# Tuning a minibinder against a DUF4375 domain-containing protein

The surface covered by this 63-residue minibinder combined helices and loops of a DUF4375 domain-containing protein from Cystobacterineae. One side offered acidic residues around a tyrosine, while the other mixed methionine and leucine with charged side chains. All complexes described here were modeled, and every binding outcome is a prediction drawn from them rather than a measurement.

Target sequence: MAPEHLPIHIRNALKENRDVLPRALAGQLSFRGMLAFCGNFRIAGIATLFLTGLPEGFHRHLHCSGRAFLYYLQQAPEDALRTSQALPFFDALGAGDFDGAAGIARRSRRTWAQDVEYEEDFLFVEFLMQHFFLDASPAQGEALLERYEKALQGAEDIRLELCRALLRSHEESFNESLERFLAERRDRMEELSEGRTVADELLATEWSFSVEGLALVRLAERKSIPTEVEYLHVPSIARQRPPGPLPEDAWTRPLED

Starting binder: MRARDLIRMLEIFFTEKFKTVEDLVNFLREQGKSKEDFDESDIEILADFQGFSEEELSDFLSR

Co-folded model of the target and the binder:
């Protein structure tokens, strides 16, 4: 990791978004373009956390990611949507912006986009949206997870056990599954970085921080499932609650680092 | 790492597109992947995310 480059990564991400912002506001970004726009906020957020040791800027950038995506969803054609491509949904959760996350859940596609996303990836995200934000009954949650298991065709996927633990509010299963999720993620990151080209901004940020892990912890806390103080790539400083709600339109005024 | 896991990581960590199919295929080969590692769904999903045709991606992977 090269911490002296963190200010550069923040500046580049925010400048890129500033350059793209007029097209984002005009509804001219593709789905992939909006995901890239939101991803720059995630990069800037994690880099700000590492640079400052303070959670406020981190939560603000993640909030901007989620709210920009919600704005896109209000005008996007349904056939452009892929529920499994949910980076900004997890950013909203990581920021503690549950109203933004609920808005994203309500406007996301309810059907598997066959041929352009894996069914199990759709079902993982759809389960979280349904269970936490769309008032699914326990029976409806169970039915989604049965479909998820069948889609795996015997393959292992620790996210299914995470979903089961969340549905059942089971502390031990949640913590065991989350620890495996994070350890498997670390192992894949390490494998990706060995002798291969990996972008410097990725190595400086998401390589050692899991926003998805943070989001899953916040969802468990919302159900009063006891959680540990610290998890791999989910430092306790990131888990603090931000002060008061941020403006819904904060993403339209990106700050300089 | 399995092909499907690599595709998922590209969706999370590589939000920018590769400029050409050749650049994408070269990256996949650096990761130790060849045509045989990808089923039809893998090719469809990767091509859609990166903005290439399935036929072009499949053809370059086969070379």
């Amino acid at each position: 990791m090269a911490p002296e480059h963190l200010p550069i990564h923040i500046r580049n991400a925010l400048k890129e978004n500033r350059d793209v912002l007029p097209r984002a506001l005009a509804g001219q970004l593709s789905f992939r373009g909006m995901l890239a726009f939101c991803g720059n906020f995630r990069i800037a957020g994690i880099a700000t956390l590492f640079l400052t040791g303070l959670p406020e800027g981190f939560h603000r950038h993640l909030h901007c990611s989620g709210r920009a995506f919600l704005y896109y969803l209000q005008q996007a054609p349904e056939d452009a949507l892929r529920t499994s491509q949910a980076l900004p949904f997890f950013d909203a959760l990581g920021a503690g912006d549950f109203d933004g996350a609920a808005g994203i859940a309500r406007r996301s596609r309810r059907t598997w986009a066959q041929d352009v996303e894996y069914e199990e990836d759709f079902l993982f995200v759809e389960f979280l949206m349904q269970h936490f934000f769309l008032d699914a009954s326990p029976a409806q949650g169970e039915a989604l997870l049965e479909r998820y298991e069948k889609a795996l065709q015997g393959a292992e996927d620790i996210r299914l056990e995470l979903c089961r633990a969340l549905l059942r509010s089971h502390e031990e299963s949640f913590n065991e599954s989350l620890e495996r999720f994070l350890a498997e993620r670390r192992d894949r990151m390490e494998e990706l970085s060995e002798g291969r080209t990996v972008a410097d901004e990725l190595l400086a940020t998401e390589w050692s921080f899991s926003v998805e892990g943070l989001a899953l912890v916040r969802l468990a806390e919302r159900k009063s499932i006891p959680t540990e103080v610290e998890y791999l790539h989910v430092p306790s400083i990131a888990r603090q609650r931000p002060p008061g709600p941020l403006p819904e339109d904060a993403w339209t005024r990106p700050l300089e680092d | 790492m399995r092909a499907r896991d690599l595709i998922r990581m590209l969706e999370i960590f590589f939000t920018e597109k590769f400029k050409t199919v050749e650049d994408l295929v070269n990256f996949l080969r650096e990761q130790g992947k060849s045509k045989e590692d990808f089923d039809e769904s893998d090719i469809e999903i990767l091509a859609d995310f990166q903005g290439f045709s399935e036929e072009e991606l499949s053809d370059f992977l086969s070379r």

Each variant was built on the baseline, the best design up to that point, and compared with it. Substitutions always refer to the binder.

## R4G+D42N+E44I

Predicted binding by the R4G+D42N+E44I variant trailed far behind the baseline. Binder Arg4 had lain against target Tyr118 and formed a salt bridge with Glu120. Binder Asp42 had hydrogen-bonded to the same tyrosine, while Glu44 sat beside the target's like-charged Asp115. The variant could not be placed reliably, so its contacts were unknown and no single substitution could be blamed.

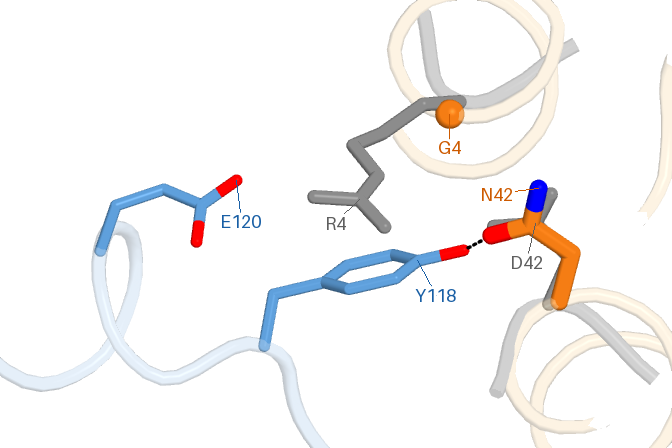
R4G and D42N near target Tyr118 and Glu120, with old side chains in gray, new ones in orange and target residues in blue. Dashes in these pictures mark polar contacts in a single prediction; the discussion ignores those that don't recur across predictions.

## M1R

Swapping in M1R gave a weaker predicted binder. Met1, in the binder's opening loop, had rested on target Arg188 and Glu191, with a backbone hydrogen bond to the latter. Arginine gave these up and touched target Ala155 instead. A positive side chain was plausibly less comfortable than methionine beside the target's Arg188.

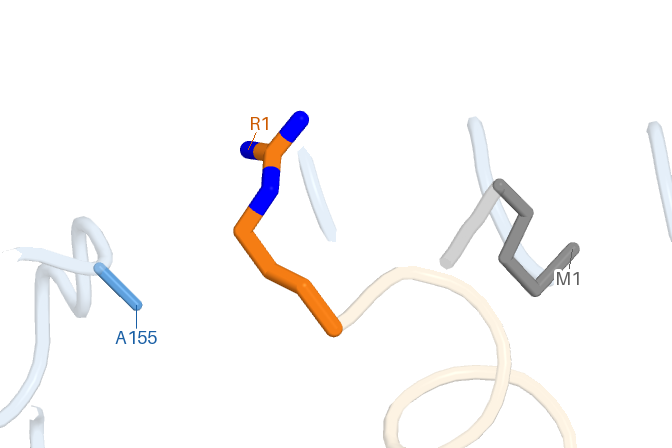
M1R near target Ala155, with the old binder overlaid on the new pose.

## E30N

Predicted affinity was essentially unaltered by E30N. Glu30, in the binder's second helix, had only grazed target Arg196 and Thr197, and asparagine made no lasting contact. This peripheral charge apparently contributed little, and the baseline was kept.

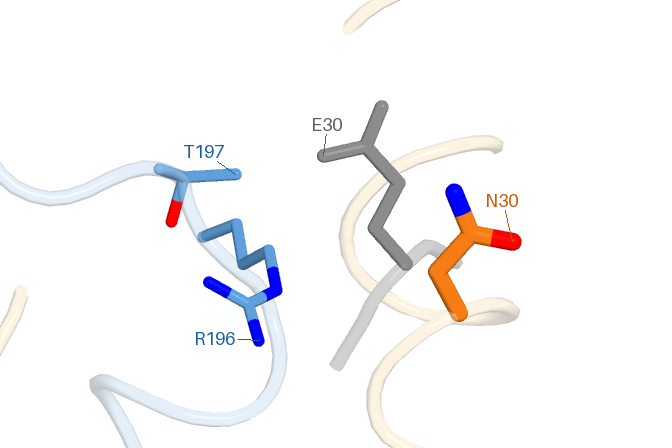
E30N beside target Arg196 and Thr197.

## F13V

Modeled binding by the F13V variant resembled that of the baseline. Phe13, in the binder's first helix, had lain against target Met189, Leu202 and Glu206. Valine kept the hydrophobic partners but no longer reached Glu206, while binder Asp5 gained a salt bridge to target Arg188. A smaller nonpolar group seemed adequate here, but it was not adopted.

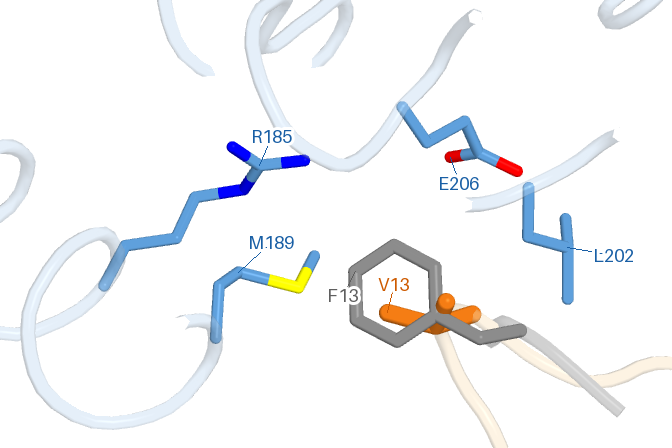
F13V among target Arg185, Met189, Leu202 and Glu206.

## T15K+Q31M+F49M

With T15K+Q31M+F49M swapped in, the binder was predicted to bind more strongly. In the loop after the binder's first helix, Thr15 had touched target Ala36, whereas lysine hydrogen-bonded to Asn40. In the second helix, Gln31 had hardly reached target Leu192, whereas methionine settled against both it and Glu191.

In the third helix, Phe49 had contacted target Gln85 and made a backbone hydrogen bond to Arg32, which methionine only brushed. Extra nonpolar packing and the new hydrogen bond may have outweighed that loss, but no substitution was tested alone. All three entered the baseline.

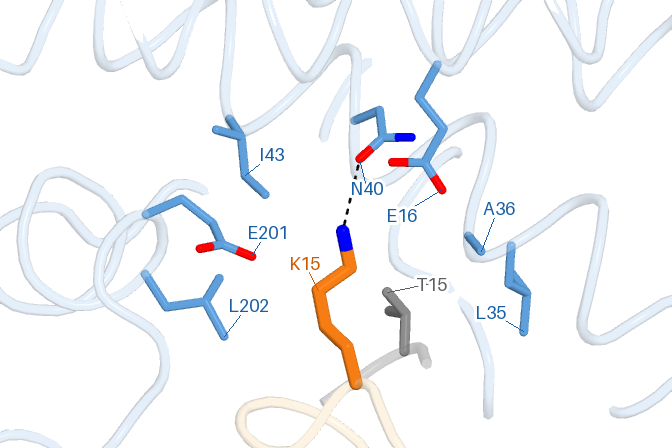
T15K with nearby target residues, including Ala36 and Asn40.

## F13Y

Predicted affinity improved with F13Y. Like phenylalanine, the binder's new tyrosine lay against target Met189, Leu202 and Glu206, but it exchanged Leu192 and Val198 for Trp207. Binder Arg8 also came to rest on target Tyr118. A ring with a polar tip probably suited this partly hydrophobic, partly charged patch, although no hydrogen bond from the hydroxyl was seen. Tyr13 was carried forward.

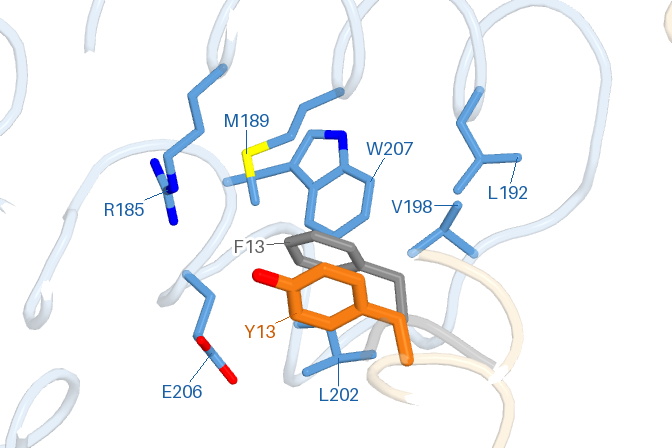
F13Y surrounded by target residues including Met189, Leu202, Glu206 and Trp207.

## E44K

Computed binding by the E44K variant surpassed that of the baseline. Glu44, in the binder's third helix, had placed its negative charge near target Asp115. Lysine lay along that aspartate and formed a salt bridge with it, and binder Ile7 gained contact with target Tyr118. Turning repulsion into attraction was the likely benefit, and Lys44 joined the baseline.

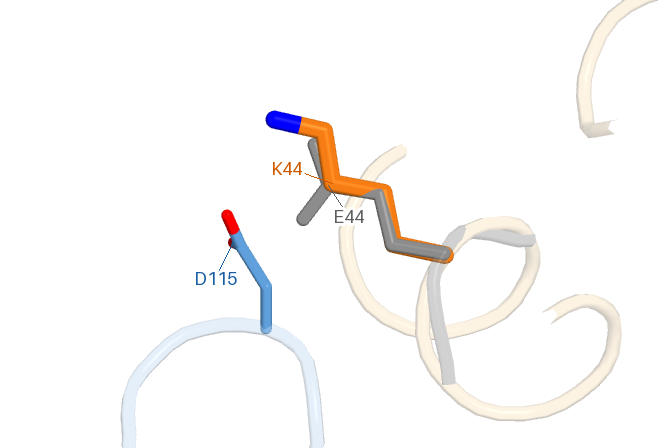
E44K beside target Asp115.

## R4I+Y13F+I45A

Introducing R4I+Y13F+I45A left a weaker predicted binder. It adopted a different pose, in which binder Ile4 lacked arginine's contacts with target Tyr118 and Glu120. Binder Ala45 lost the hold that isoleucine had on target Val116, Glu117 and Tyr118. Binder Phe13 kept target Leu202 and Glu206 but traded Met189 and Trp207 for Leu87. Both sides of the interface changed, so the cost could not be apportioned.

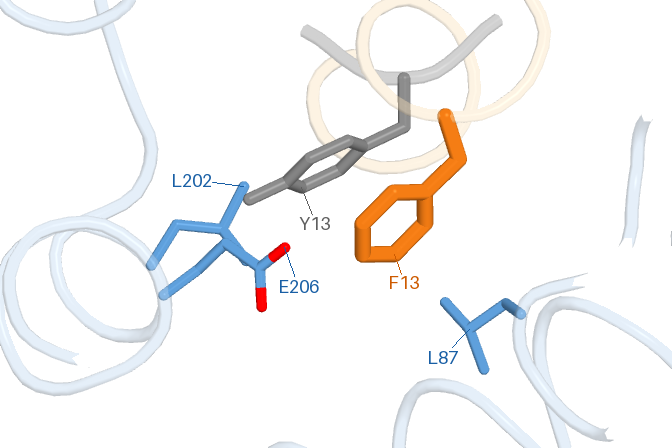
Y13F near target Leu87, Leu202 and Glu206, with the old binder overlaid on the new pose.

## M1H+R4F+L6Y

Predicted affinity was severely compromised by M1H+R4F+L6Y. The pose shifted, and binder His1 left methionine's site on target Arg188, Glu191 and Leu192 to touch Tyr118 and hydrogen-bond to Glu120. Binder Phe4 still met target Tyr118 but could not form arginine's salt bridge.

Binder Leu6 had only skimmed target Leu192, whereas tyrosine leaned on it and hydrogen-bonded to Glu191. Meanwhile, binder Ile7 and Arg8 came away from target Tyr118. The new contacts apparently did not make up for those displaced.

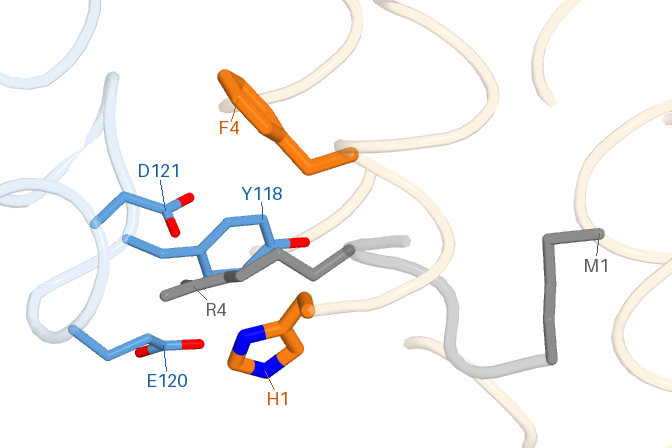
M1H and R4F near target Tyr118, Glu120 and Asp121, with the old binder overlaid on the new pose.

## R4E+Y13F+F14H

Predicted binding by the R4E+Y13F+F14H variant fell far short of the baseline. In a changed pose, binder Glu4 had no stable partner, although Phe13 retained tyrosine's neighbors. The binder's loop residue Phe14 had covered target Leu192, whereas histidine lay by Leu35, Gln85 and Leu87, hydrogen-bonding to Gln85. The charge reversal at binder position 4 was a plausible cause, though this combination could not isolate it.

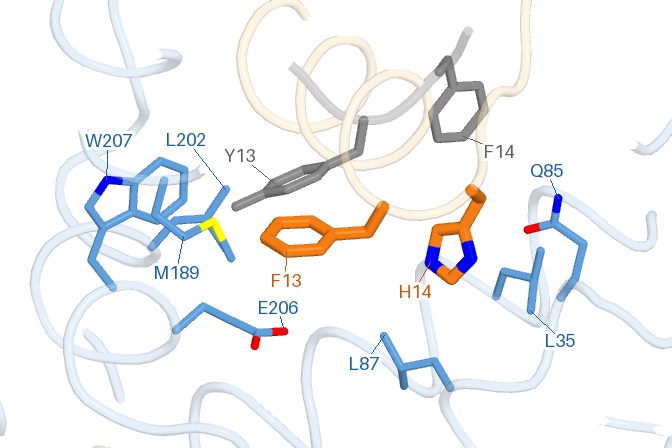
Y13F and F14H with target residues including Gln85, Leu87 and Trp207, the old binder overlaid on the new pose.

## I45D

Swapping in I45D produced a much weaker predicted binder. Ile45, in the binder's third helix, had nestled against target Val116, Glu117 and Tyr118. Aspartate kept none of these contacts, and the binder moved to another pose. The substitution removed nonpolar bulk and brought negative charge to an already acidic loop, and both probably hurt.

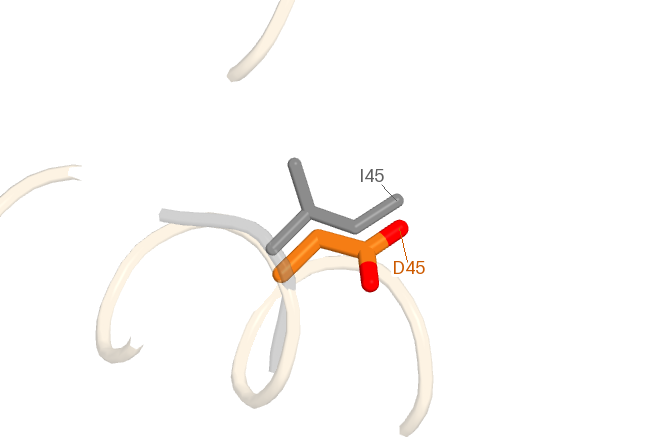
I45D, with the old binder overlaid on the new pose and no target residue close enough to draw.

## R8M+E11V+K44L

Computed affinity dropped sharply with R8M+E11V+K44L. Arg8, in the binder's first helix, had touched target Tyr118 and formed salt bridges with Glu120 and Asp121, but methionine scarcely reached Asp121. Binder Val11 lost glutamate's hydrogen bond to target Gln85, and Leu44 touched target Asp115 without lysine's charge pairing.

Binder Tyr13 also lost target Trp207, while Phe14 gained Val198 and Leu202, and binder Asp48 paired with target Arg82. Taken together, the nonpolar replacements seemed a poor match for these polar partners.

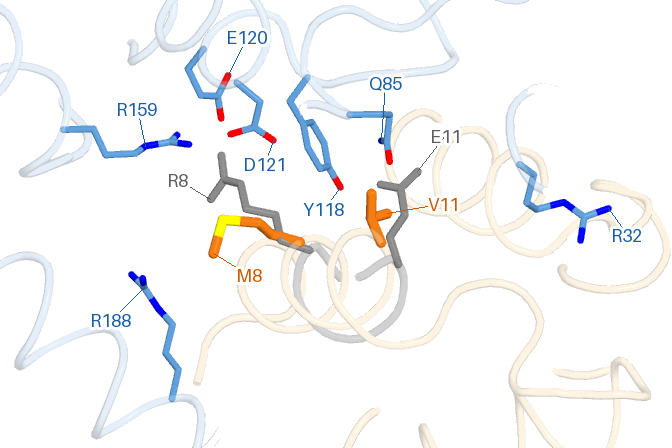
R8M and E11V near target residues including Gln85, Tyr118, Glu120 and Asp121.

## M1R on the current baseline

Modeled binding by this M1R variant trailed that of the baseline. Binder Met1 had rested on target Arg188, Glu191 and Leu192. In a different pose, arginine formed salt bridges with target Glu16 and Glu201 and hydrogen-bonded to Asn40. As before, it abandoned methionine's site, and attractive pairings elsewhere apparently did not compensate.

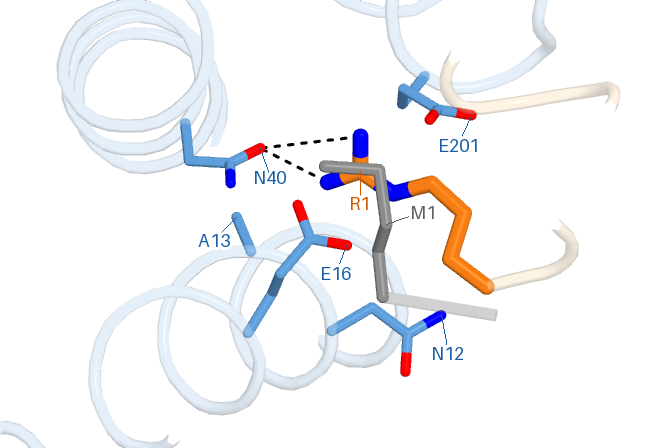
M1R near target residues including Glu16, Asn40 and Glu201, with the old binder overlaid on the new pose.

## R4E

With R4E alone, the binder was predicted to be far weaker. Arg4, in its first helix, had contacted target Tyr118 and paired with Glu120. Glutamate held no steady contact and the pose changed, probably because an attraction to Glu120 had become a repulsion. This fitted the earlier variants, in which every replacement of binder Arg4 had accompanied a predicted loss.

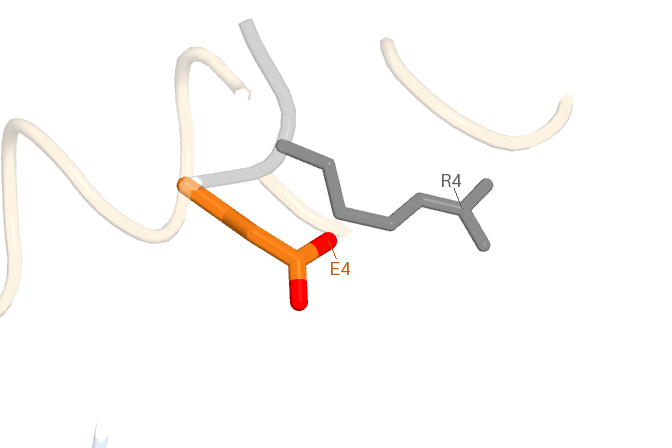
R4E, with the old binder overlaid on the new pose and no target residue close enough to draw.

## R8Y

Predicted affinity was heavily compromised by R8Y. Binder Arg8 had engaged target Tyr118, Glu120 and Asp121, whereas tyrosine ended up against Thr197 in a different pose. Neither tyrosine nor the earlier methionine could form salt bridges, suggesting that those pairings outweighed arginine's unfavorable proximity to target Arg159.

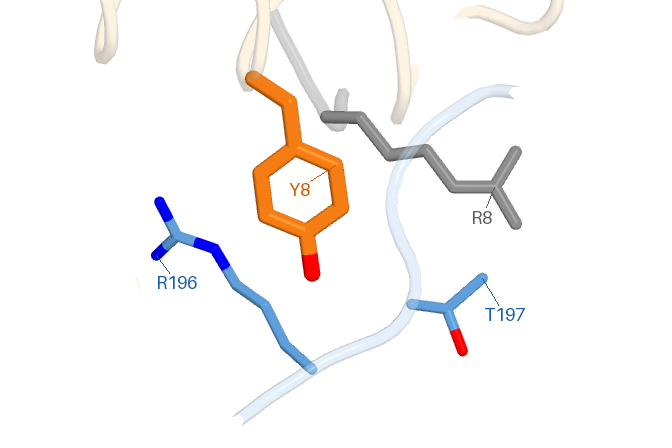
R8Y near target Arg196 and Thr197, with the old binder overlaid on the new pose.

## Y13H

Computed binding by the Y13H variant fell below that of the baseline. Histidine kept target Trp207 and touched Leu192, but lost tyrosine's contacts with Met189, Leu202 and Glu206. Even valine had covered target Met189 and Leu202, so histidine's polarity was a likelier problem than its size alone.

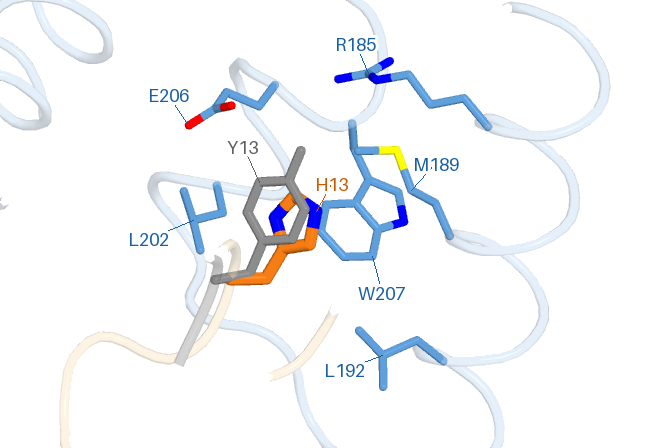
Y13H among target residues including Met189, Leu192, Leu202 and Trp207.

## What this target wants from a binder

The best design carried F13Y+T15K+Q31M+E44K+F49M. It had a confidently modeled interface and was predicted to bind far better than the starting binder.

Final binder: MRARDLIRMLEIYFKEKFKTVEDLVNFLREMGKSKEDFDESDIKILADMQGFSEEELSDFLSR

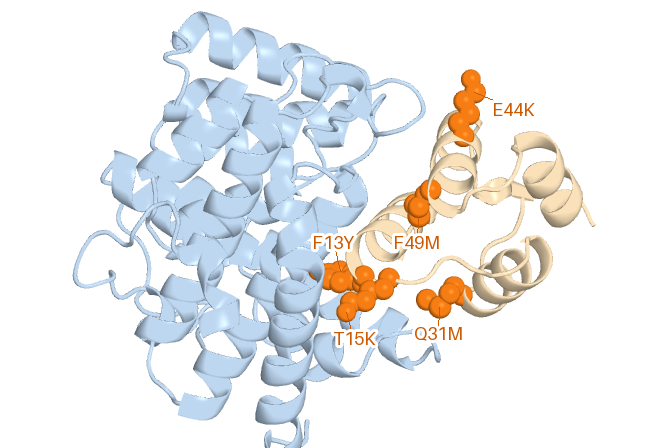
The final complex, with the target in pale blue, the binder in pale orange and side chains that differ from the start as orange spheres.

The predictions favored positive charge facing the target's acidic stretch: binder Arg4 for Glu120, Arg8 for Glu120 and Asp121, and Lys44 for Asp115. Alongside these, they favored the nonpolar bulk of binder Ile45 against target Val116, Glu117 and Tyr118.

On the other side, they favored methionine over arginine at binder position 1, and tyrosine at position 13 against target Met189, Leu202, Glu206 and Trp207. Binder Met9, Phe14 and Met31 added nonpolar cover for target Leu192, though their individual value was untested. Binder Lys15 and Met49 made no steady contact in the final model, and position 30 tolerated losing its charge.

The predictions argued against acidic residues at binder positions 4, 44 and 45, uncharged replacements for Arg4 or Arg8, and histidine at position 13. They favored keeping the charge pairs and the nonpolar packing together, since every variant that moved to a new pose was predicted to bind less well.